The starting design is a 116-residue nanobody modelled against an Ig-like domain-containing protein from Fusarium. All structures and binding effects here are computed, not measured.

Target sequence: MSSLPKHFIIVVNGQHVTKPENDRDEIRPAQVGEKPATFELNENRLISGDWAMGCSKLEGQVPGTRTPSLAVFWFRRGQAEELYPVYLKEGDNGPQLRFACNPVDEEGRPLAVLNKQLLCYTSDNSEPGATVEIVPSED

Starting binder: EVQLVESGGGLVQPGRSLTLSCAASGFISSIIFVGWYRQAPGKQRELVAAIIEHYDLYADSVKGRFTISRDNAKNSIYLQMNSLRPEDTALYYCAALGAESVAFYWGQGTQVTVSS

Co-folded model of the target and the binder:
């Protein structure tokens, strides 16, 4: 049983996570802005309409190592398998979304924001996360 | 297809500076992420610096010493590396992500060696 609403918006430092409105791109950086995206979490995929949001597996496809992703992207929903999972963790103050950033990351990272750009920090860049709110939304 | 070609690596003494360059050639529709990665012997590849539209990002170990920049007119990305230390020794890779394809483009790398 999850305390996560079926449909929700995400607010980071008082600003809404917004989805891209461009219909030509397959990938966009994830950002905050004025118009909220409505999300659902389905089988560890964070979905909003035709888009999925998460950290990119593509950054880690260079042979020889795993590279932790720091940036959060939107991929078209049909390309969602190229994103690491987003986990639901139940915290003391309600549900938390945790973004995996490498193939063995079972804990995930909270969202952060810098200059409107959504990030997740690795352990080597352990800065305090942003204030992240999950707000129930109508369908 | 897009090709990335790094240059500017070499052998330098501690405390000195180097500028790495990354030239993009071939067909480019839109680049939304550019970054420099490095891999030292026996270590995992790590992101050193990146540009995503509205921000520059740096690994803690290089903040204040390295500066990433981009010249869109020349389709080039630069990494200015100041106050180099022996632990900066690594193979440095340029990477880019285009908005209209689901693929990262990688260069072949340029070696930076910091030693007396």
């Amino acid at each position: 049983m999850s305390s996560l609403p079926k449909h929700f918006i995400i607010v980071v430092n008082g600003q809404h996570v917004t989805k891209p409105e461009n219909d030509r791109d397959e990938i966009r950086p994830a950002q905050v802005g004025e118009k909220p995206a409505t999300f659902e979490l389905n089988e560890n995929r964070l979905i909003s309409g035709d888009w999925a949001m998460g950290c990119s597996k593509l950054e880690g496809q260079v042979p020889g190592t795993r590279t932790p992703s720091l940036a959060v992207f939107w991929f078209r929903r049909g390309q969602a398998e190229e994103l690491y999972p987003v986990y639901l963790k139940e915290g003391d103050n309600g549900p938390q979304l945790r973004f995996a950033c490498n193939p063995v990351d079972e804990e995930g990272r909270p969202l952060a924001v810098l200059n409107k750009q959504l990030l997740c920090y690795t352990s080597d860049n352990s800065e305090p996360g942003a204030t992240v709110e999950i707000v129930p939304s109508e369908d | 297809e897009v090709q990335l070609v790094e240059s500017g690596g070499g052998l330098v003494q501690p405390g000195r500076s180097l500028t790495l360059s990354c030239a993009a050639s071939g067909f480019i529709s839109s680049i939304i992420f550019v970054g420099w990665y490095r891999q030292a012997p026996g270590k995992q590849r790590e992101l050193v610096a990146a540009i995503i539209e509205h921000y520059d990002l740096y690994a803690d170990s290089v903040k204040g010493r390295f500066t990433i920049s981009r010249d869109n007119a020349k389709n080039s990305i630069y990494l200015q590396m100041n106050s180099l230390r022996p632990e900066d020794t690594a193979l440095y890779y340029c990477a880019a992500l285009g908005a209209e394809s689901v693929a990262f483009y990688w260069g072949q790398g340029t070696q930076v060696t910091v030693s007396s």

Numbering runs sequentially along each chain, without an antibody scheme. In the binder's CDR3 loop, Ala99 forms backbone hydrogen bonds with target Glu26 and Ile27, while Phe104 rests against target Leu58 and Glu59. In CDR2, Glu53 makes a salt bridge with target Arg28, and in CDR1, Ile32 lies along target Ile27 to Pro29. Framework residues also join the interface. Each candidate is built from and compared with the working design, the best so far.

## Candidate 1

Is Ala99Val a gain, a loss or a wash? A predicted loss. With valine, the binder has no reliable pose. A branched side chain may be hard to fit where CDR3 pairs with the target backbone.

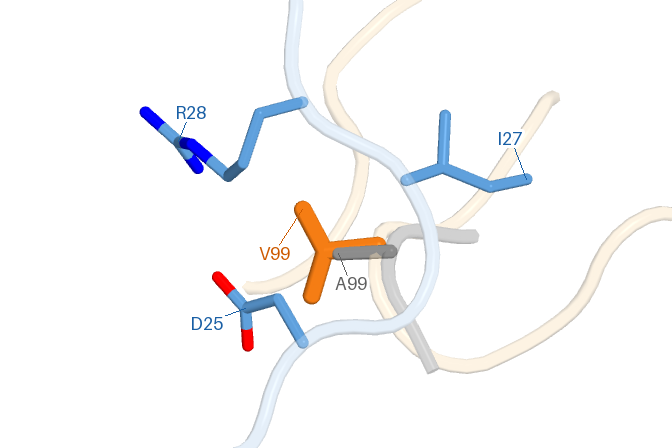
Ala99Val is shown with the old side chain gray, the new one orange, and target Asp25, Ile27 and Arg28 blue. Only one of the repeated predictions is pictured each time, with dashes for its possible hydrogen bonds; the discussion ignores those that don't recur across predictions.

## Candidate 2

Does Ala99Asn give better affinity than the working design has? No, predicted affinity is probably poorer. Asparagine keeps the backbone pairing and adds a hydrogen bond to target Asp25, but binder Trp106 loses contact with target Glu59. The extra bond may not repay the cost of accommodating a larger, polar group, and alanine stays.

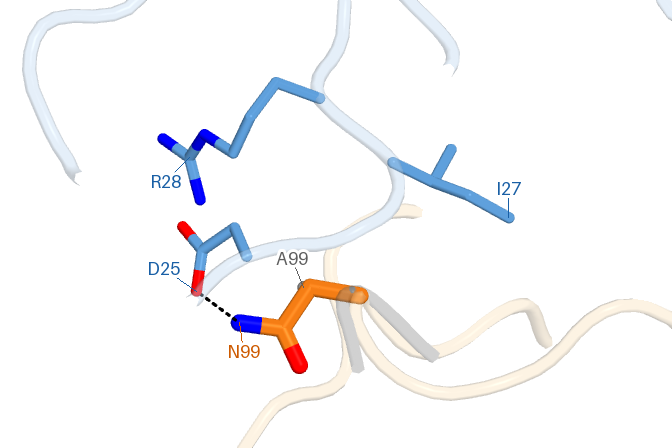
Ala99Asn is shown beside target Asp25, Ile27 and Arg28.

## Candidate 3

Is Glu53Trp tolerated without loss of affinity? No, predicted affinity falls sharply, and no dependable pose emerges. Glutamate pairs with target Arg28 and touches Pro29. Tryptophan removes the charge and adds considerable bulk, either of which could be responsible.

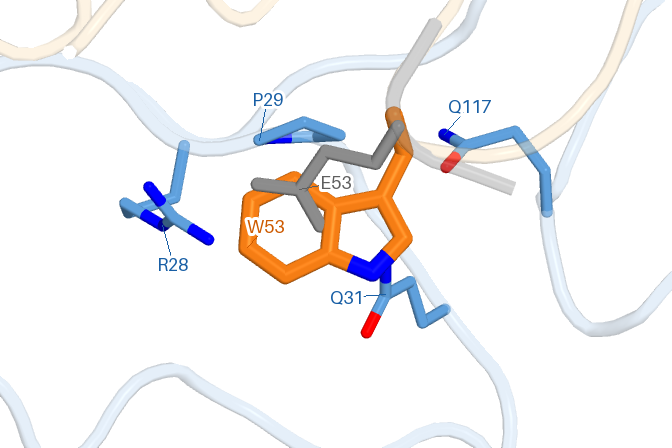
Glu53Trp is overlaid on the earlier pose, near target Arg28, Pro29, Gln31 and Gln117.

## Candidate 4

What about Leu97Val/Ser101His: gain, loss or wash? A computed gain, and both mutations enter the working design. In CDR3, Val97 keeps leucine's contact with target Ile27 but lets go of Phe73. His101, like serine, only grazes target Glu26 and Ile27, while binder Tyr37 gains contact with target Glu59. These contacts do not clearly explain the gain, and neither mutation can take sole credit.

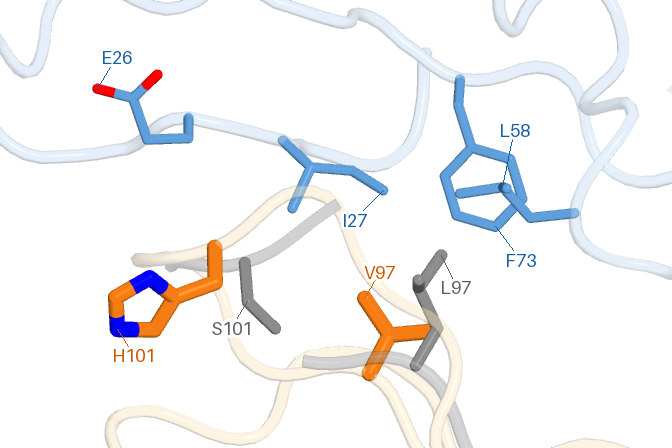
Leu97Val/Ser101His is shown with target Glu26, Ile27, Leu58 and Phe73.

## Candidate 5

Does Phe104Gly improve affinity? No, modelled affinity is far poorer, with no trustworthy pose. In the working design, the ring lies against target Leu58, Glu59 and Phe73. Glycine offers nothing to cover that largely hydrophobic patch and may also loosen CDR3.

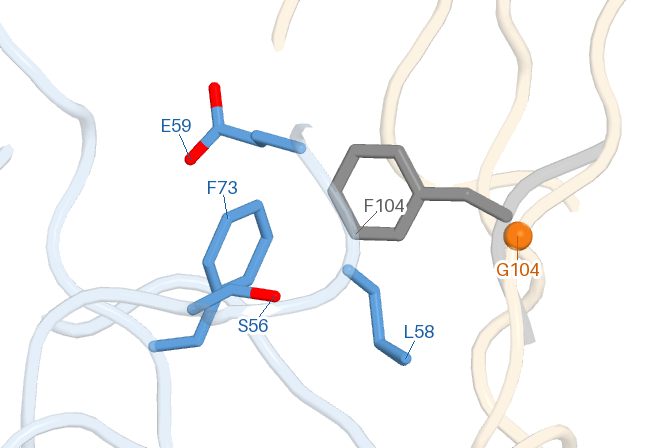
Phe104Gly is overlaid on the earlier pose, near target Ser56, Leu58, Glu59 and Phe73.

## Candidate 6

Can the binder take Tyr55Phe/Leu57Tyr without losing affinity? Yes, predicted affinity even improves, and both mutations carry forward. In CDR2, position 55 keeps its contact with target Asn115 but loses Gln117. Position 57 trades target Leu114 and Leu119 for Leu70, a plausible nonpolar partner for a ring. Binder Asp60 also gains a hydrogen bond to target Ser126. This candidate alone cannot tell us which mutation helps.

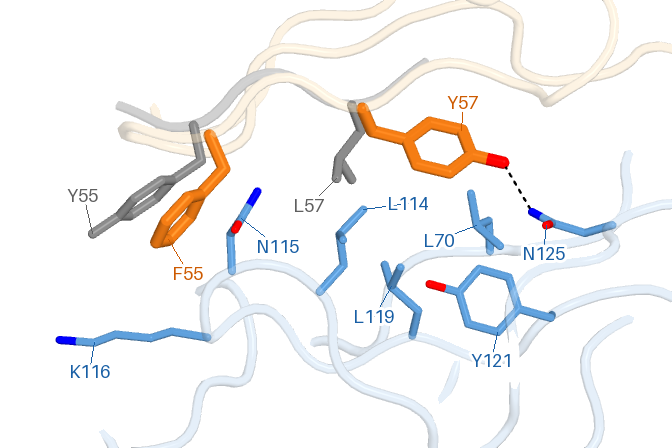
Tyr55Phe/Leu57Tyr is shown among target residues including Leu70, Leu114, Asn115 and Leu119.

## Candidate 7

Does Ala99His/Phe104Val come out as a gain, a loss or a wash? A large predicted loss, leaving the pose uncertain. Histidine may crowd the backbone pairing with target Glu26 and Ile27, while valine has less reach toward target Leu58 and Phe73. Their effects cannot be separated here.

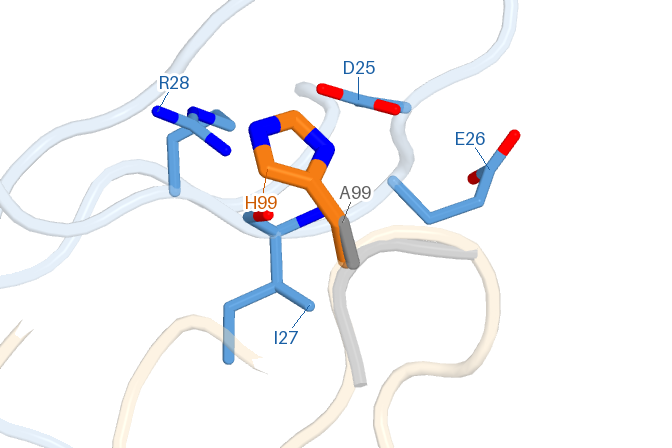
Ala99His is overlaid on the earlier pose, near target Asp25 through Arg28.

## Candidate 8

Does Phe55Tyr bind better than the working design? No, computed affinity is about equal, so phenylalanine stays. Both rings touch target Asn115, and the hydroxyl seems to matter little. This points to Leu57Tyr as the useful half of candidate 6.

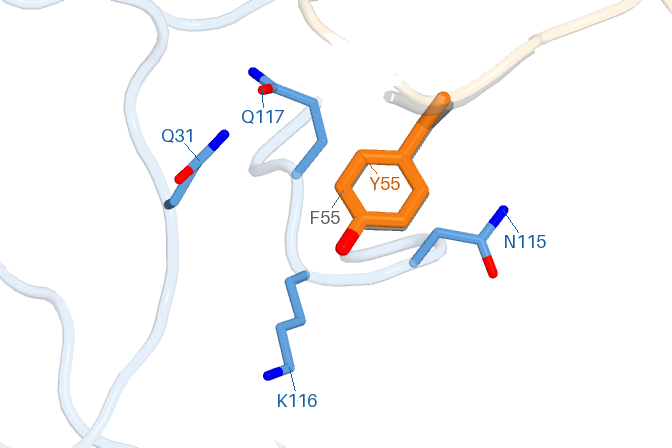
Phe55Tyr is shown with target Gln31, Asn115, Lys116 and Gln117.

## Candidate 9

Is Tyr57Lys tolerated? No, much of the predicted affinity is lost. Lysine gives up target Leu70 for a salt bridge with Glu59 and a hydrogen bond to the Ser69 backbone. The pose shifts, parting binder Leu47 from target Leu70 and binder Phe104 from target Phe73. The new polar bonds apparently cannot replace that hydrophobic packing.

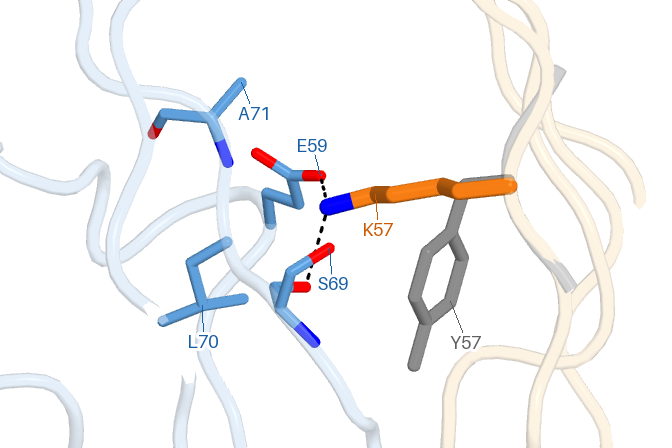
Tyr57Lys is shown with the old binder overlaid on the new pose, near target Glu59, Ser69, Leu70 and Ala71.

## Candidate 10

Gain, loss or wash for Glu53Tyr/Ala99Trp? A large computed loss, with no convincing pose. Tyrosine cannot form the salt bridge to target Arg28, and tryptophan brings a bulky ring to where alanine sits against target Asp25. Either or both could do the damage.

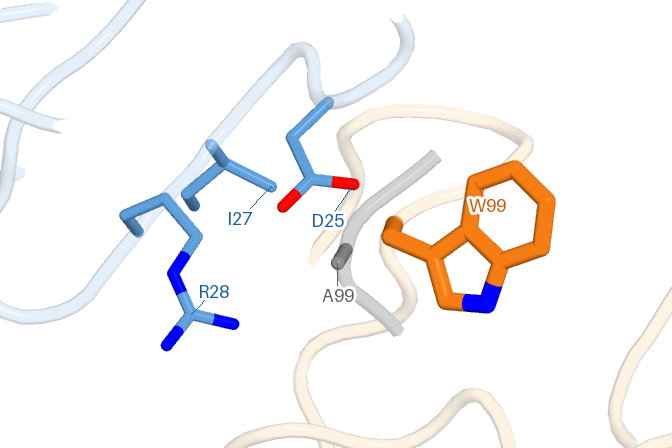
Ala99Trp is overlaid on the earlier pose, near target Asp25, Ile27 and Arg28.

## Candidate 11

Does Ile32Val raise affinity? Yes, predicted affinity is better, and valine joins the working design. The shorter CDR1 side chain keeps target Pro29 but releases Ile27 and Arg28, and binder Ala99 no longer touches target Asp25. Lost contacts do not explain an improvement, though trimming the side chain might ease crowding.

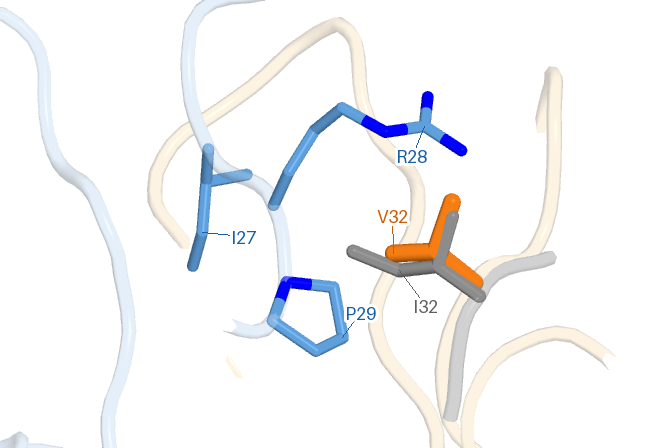
Ile32Val is shown beside target Ile27, Arg28 and Pro29.

## Candidate 12

Does affinity hold up under Ile52Asn/Phe104Arg? No, it drops steeply in the model. Position 52 exchanges packing against target Pro29 and Gln117 for a hydrogen bond to Glu59. Arg104 touches target Leu58 and bonds to its backbone, but loses Glu59 and Phe73, and the binder shifts. Both mutations make hydrophobic positions polar, which may undermine the original fit.

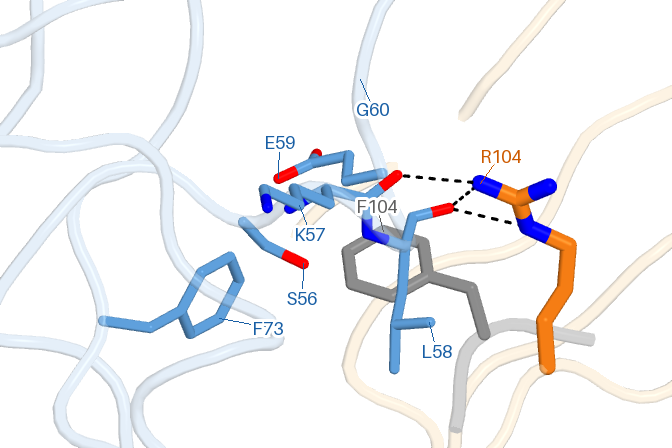
Phe104Arg is shown with target Ser56 through Gly60 and Phe73.

## Candidate 13

Is Phe104Leu a gain, a loss or a wash? A predicted loss. Leucine still meets target Leu58 and Glu59 but misses Phe73. The pose moves, and binder Tyr37 loses its hold on target Glu59. Hydrophobicity alone seems insufficient here, so the ring's size and shape probably matter.

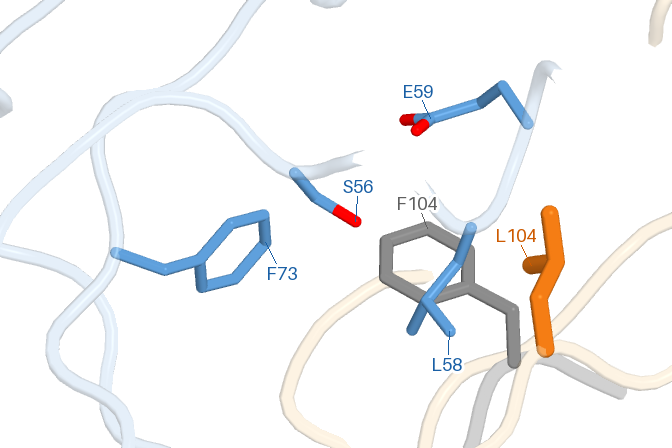
Phe104Leu is shown with target Ser56, Leu58, Glu59 and Phe73.

## Candidate 14

Does Glu53Phe/Phe55Gln give better affinity? No, computed affinity is poorer. Phe53 lies against target Arg28 and Gln31, without glutamate's salt bridge. Gln55 retains contact with target Leu114, Asn115 and Gln117 and adds a hydrogen bond to Asn115. The missing charge pair is a plausible cause, but this candidate does not isolate it.

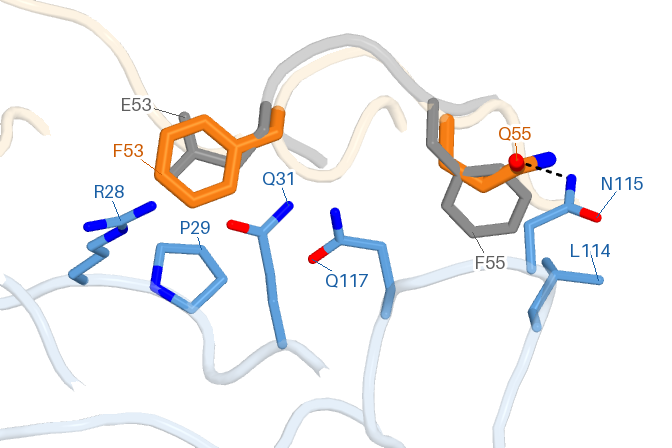
Glu53Phe/Phe55Gln is shown with target Arg28, Pro29, Gln31, Leu114, Asn115 and Gln117.

## Candidate 15

Is Phe55Asn tolerated without loss of affinity? Yes, predicted affinity even improves, making this the working design. Asparagine gives up the ring's contacts with target Leu114 and Gln117, but stays against Asn115 and hydrogen-bonds to its backbone. A short amide seems to suit this loop. Binder Gln44 also gains contacts with target Thr65 and Thr67, and binder Ile52 reaches target Leu70.

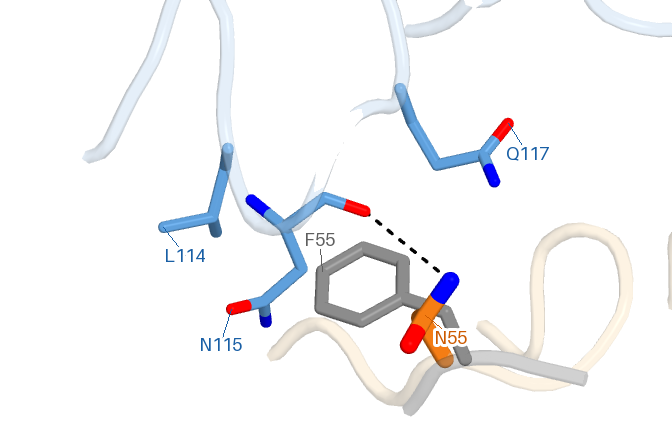
Phe55Asn is shown beside target Leu114, Asn115 and Gln117.

## Candidate 16

How does Tyr57Leu fare: gain, loss or wash? A modelled loss, so tyrosine stays. Leucine returns to target Leu114 and Leu119, and both it and binder Ile52 lose target Leu70. This single mutation supports tyrosine's value, probably through packing around that leucine.

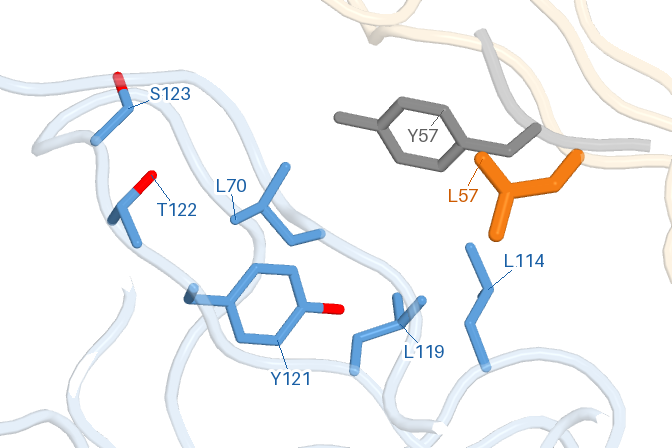
Tyr57Leu is shown among target residues including Leu70, Leu114 and Leu119.

## Candidate 17

Does Ala99Asp strengthen binding? No, predicted affinity is far poorer, and the binder cannot be placed reliably. Where alanine simply pairs its backbone with the target's, aspartate adds bulk and a negative charge near target Asp25 and Glu26. Repulsion may explain why it fares so badly.

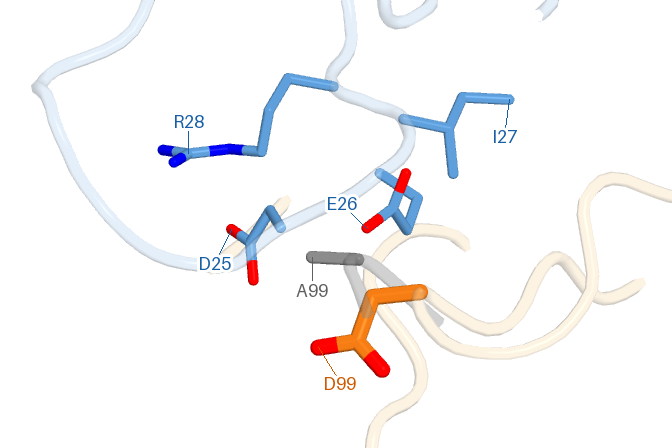
Ala99Asp is shown with target Asp25 through Arg28.

## Candidate 18

Can the binder accept Glu53Gln/Tyr57Gln at no cost in affinity? No, the predicted cost is large. Gln53 keeps target Pro29 and hydrogen-bonds to Gln31 and Gln117, but loses the Arg28 salt bridge. Gln57 leaves target Leu70 to touch Leu114 and bond to Ser69. The added hydrogen bonds appear a poor trade, though the blame cannot be divided between the mutations.

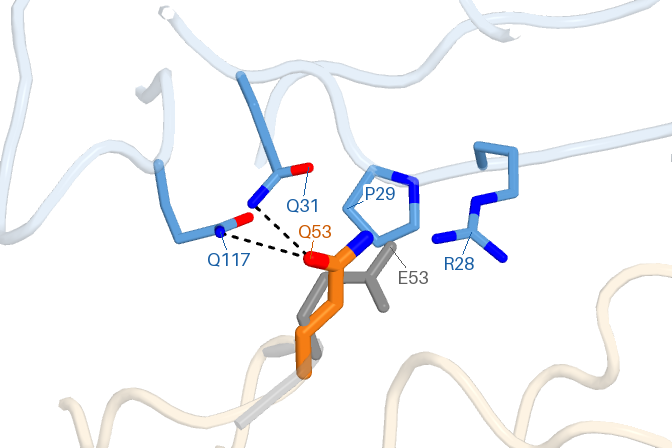
Glu53Gln is shown with target Arg28, Pro29, Gln31 and Gln117.

## What this target wants

The best design overall is candidate 15, which differs from the start by Ile32Val/Tyr55Asn/Leu57Tyr/Leu97Val/Ser101His. It is predicted to bind far better than the start, with a confidently modelled interface.

Final binder: EVQLVESGGGLVQPGRSLTLSCAASGFISSIVFVGWYRQAPGKQRELVAAIIEHNDYYADSVKGRFTISRDNAKNSIYLQMNSLRPEDTALYYCAAVGAEHVAFYWGQGTQVTVSS

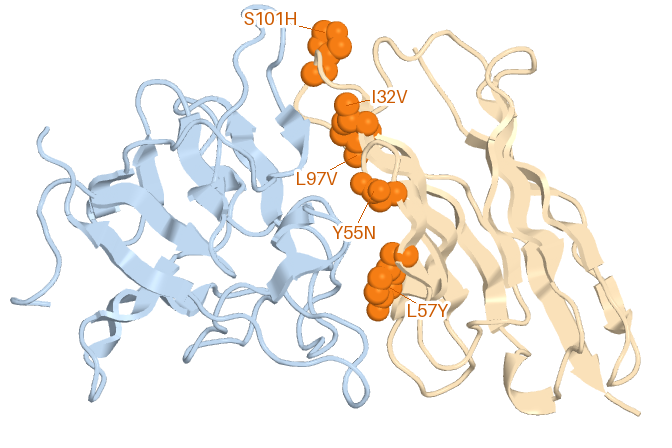
The whole final complex is shown with the target pale blue, the binder pale orange, and side chains that differ from the start as orange spheres.

In CDR3, the predictions favor a small alanine at 99, paired with the backbone of target Glu26 and Ile27, and a phenylalanine ring at 104 spanning target Leu58, Glu59 and Phe73. In CDR2, they favor a negative glutamate at 53 opposite target Arg28, a short amide at 55 for the backbone of target Asn115, and tyrosine at 57, joining binder Leu47 and Ile52 around target Leu70. Compact valine is preferred at 32, against target Pro29, while binder Val97 and His101 are supported only as a pair.

The predictions argue against enlarging position 99, especially with an acid, removing the rings at 57 or 104, or trading away the charge at 53. They also caution against judging a mutation by its new polar bonds, since candidates that gain these while giving up the central packing or the salt bridge to target Arg28 rank lower.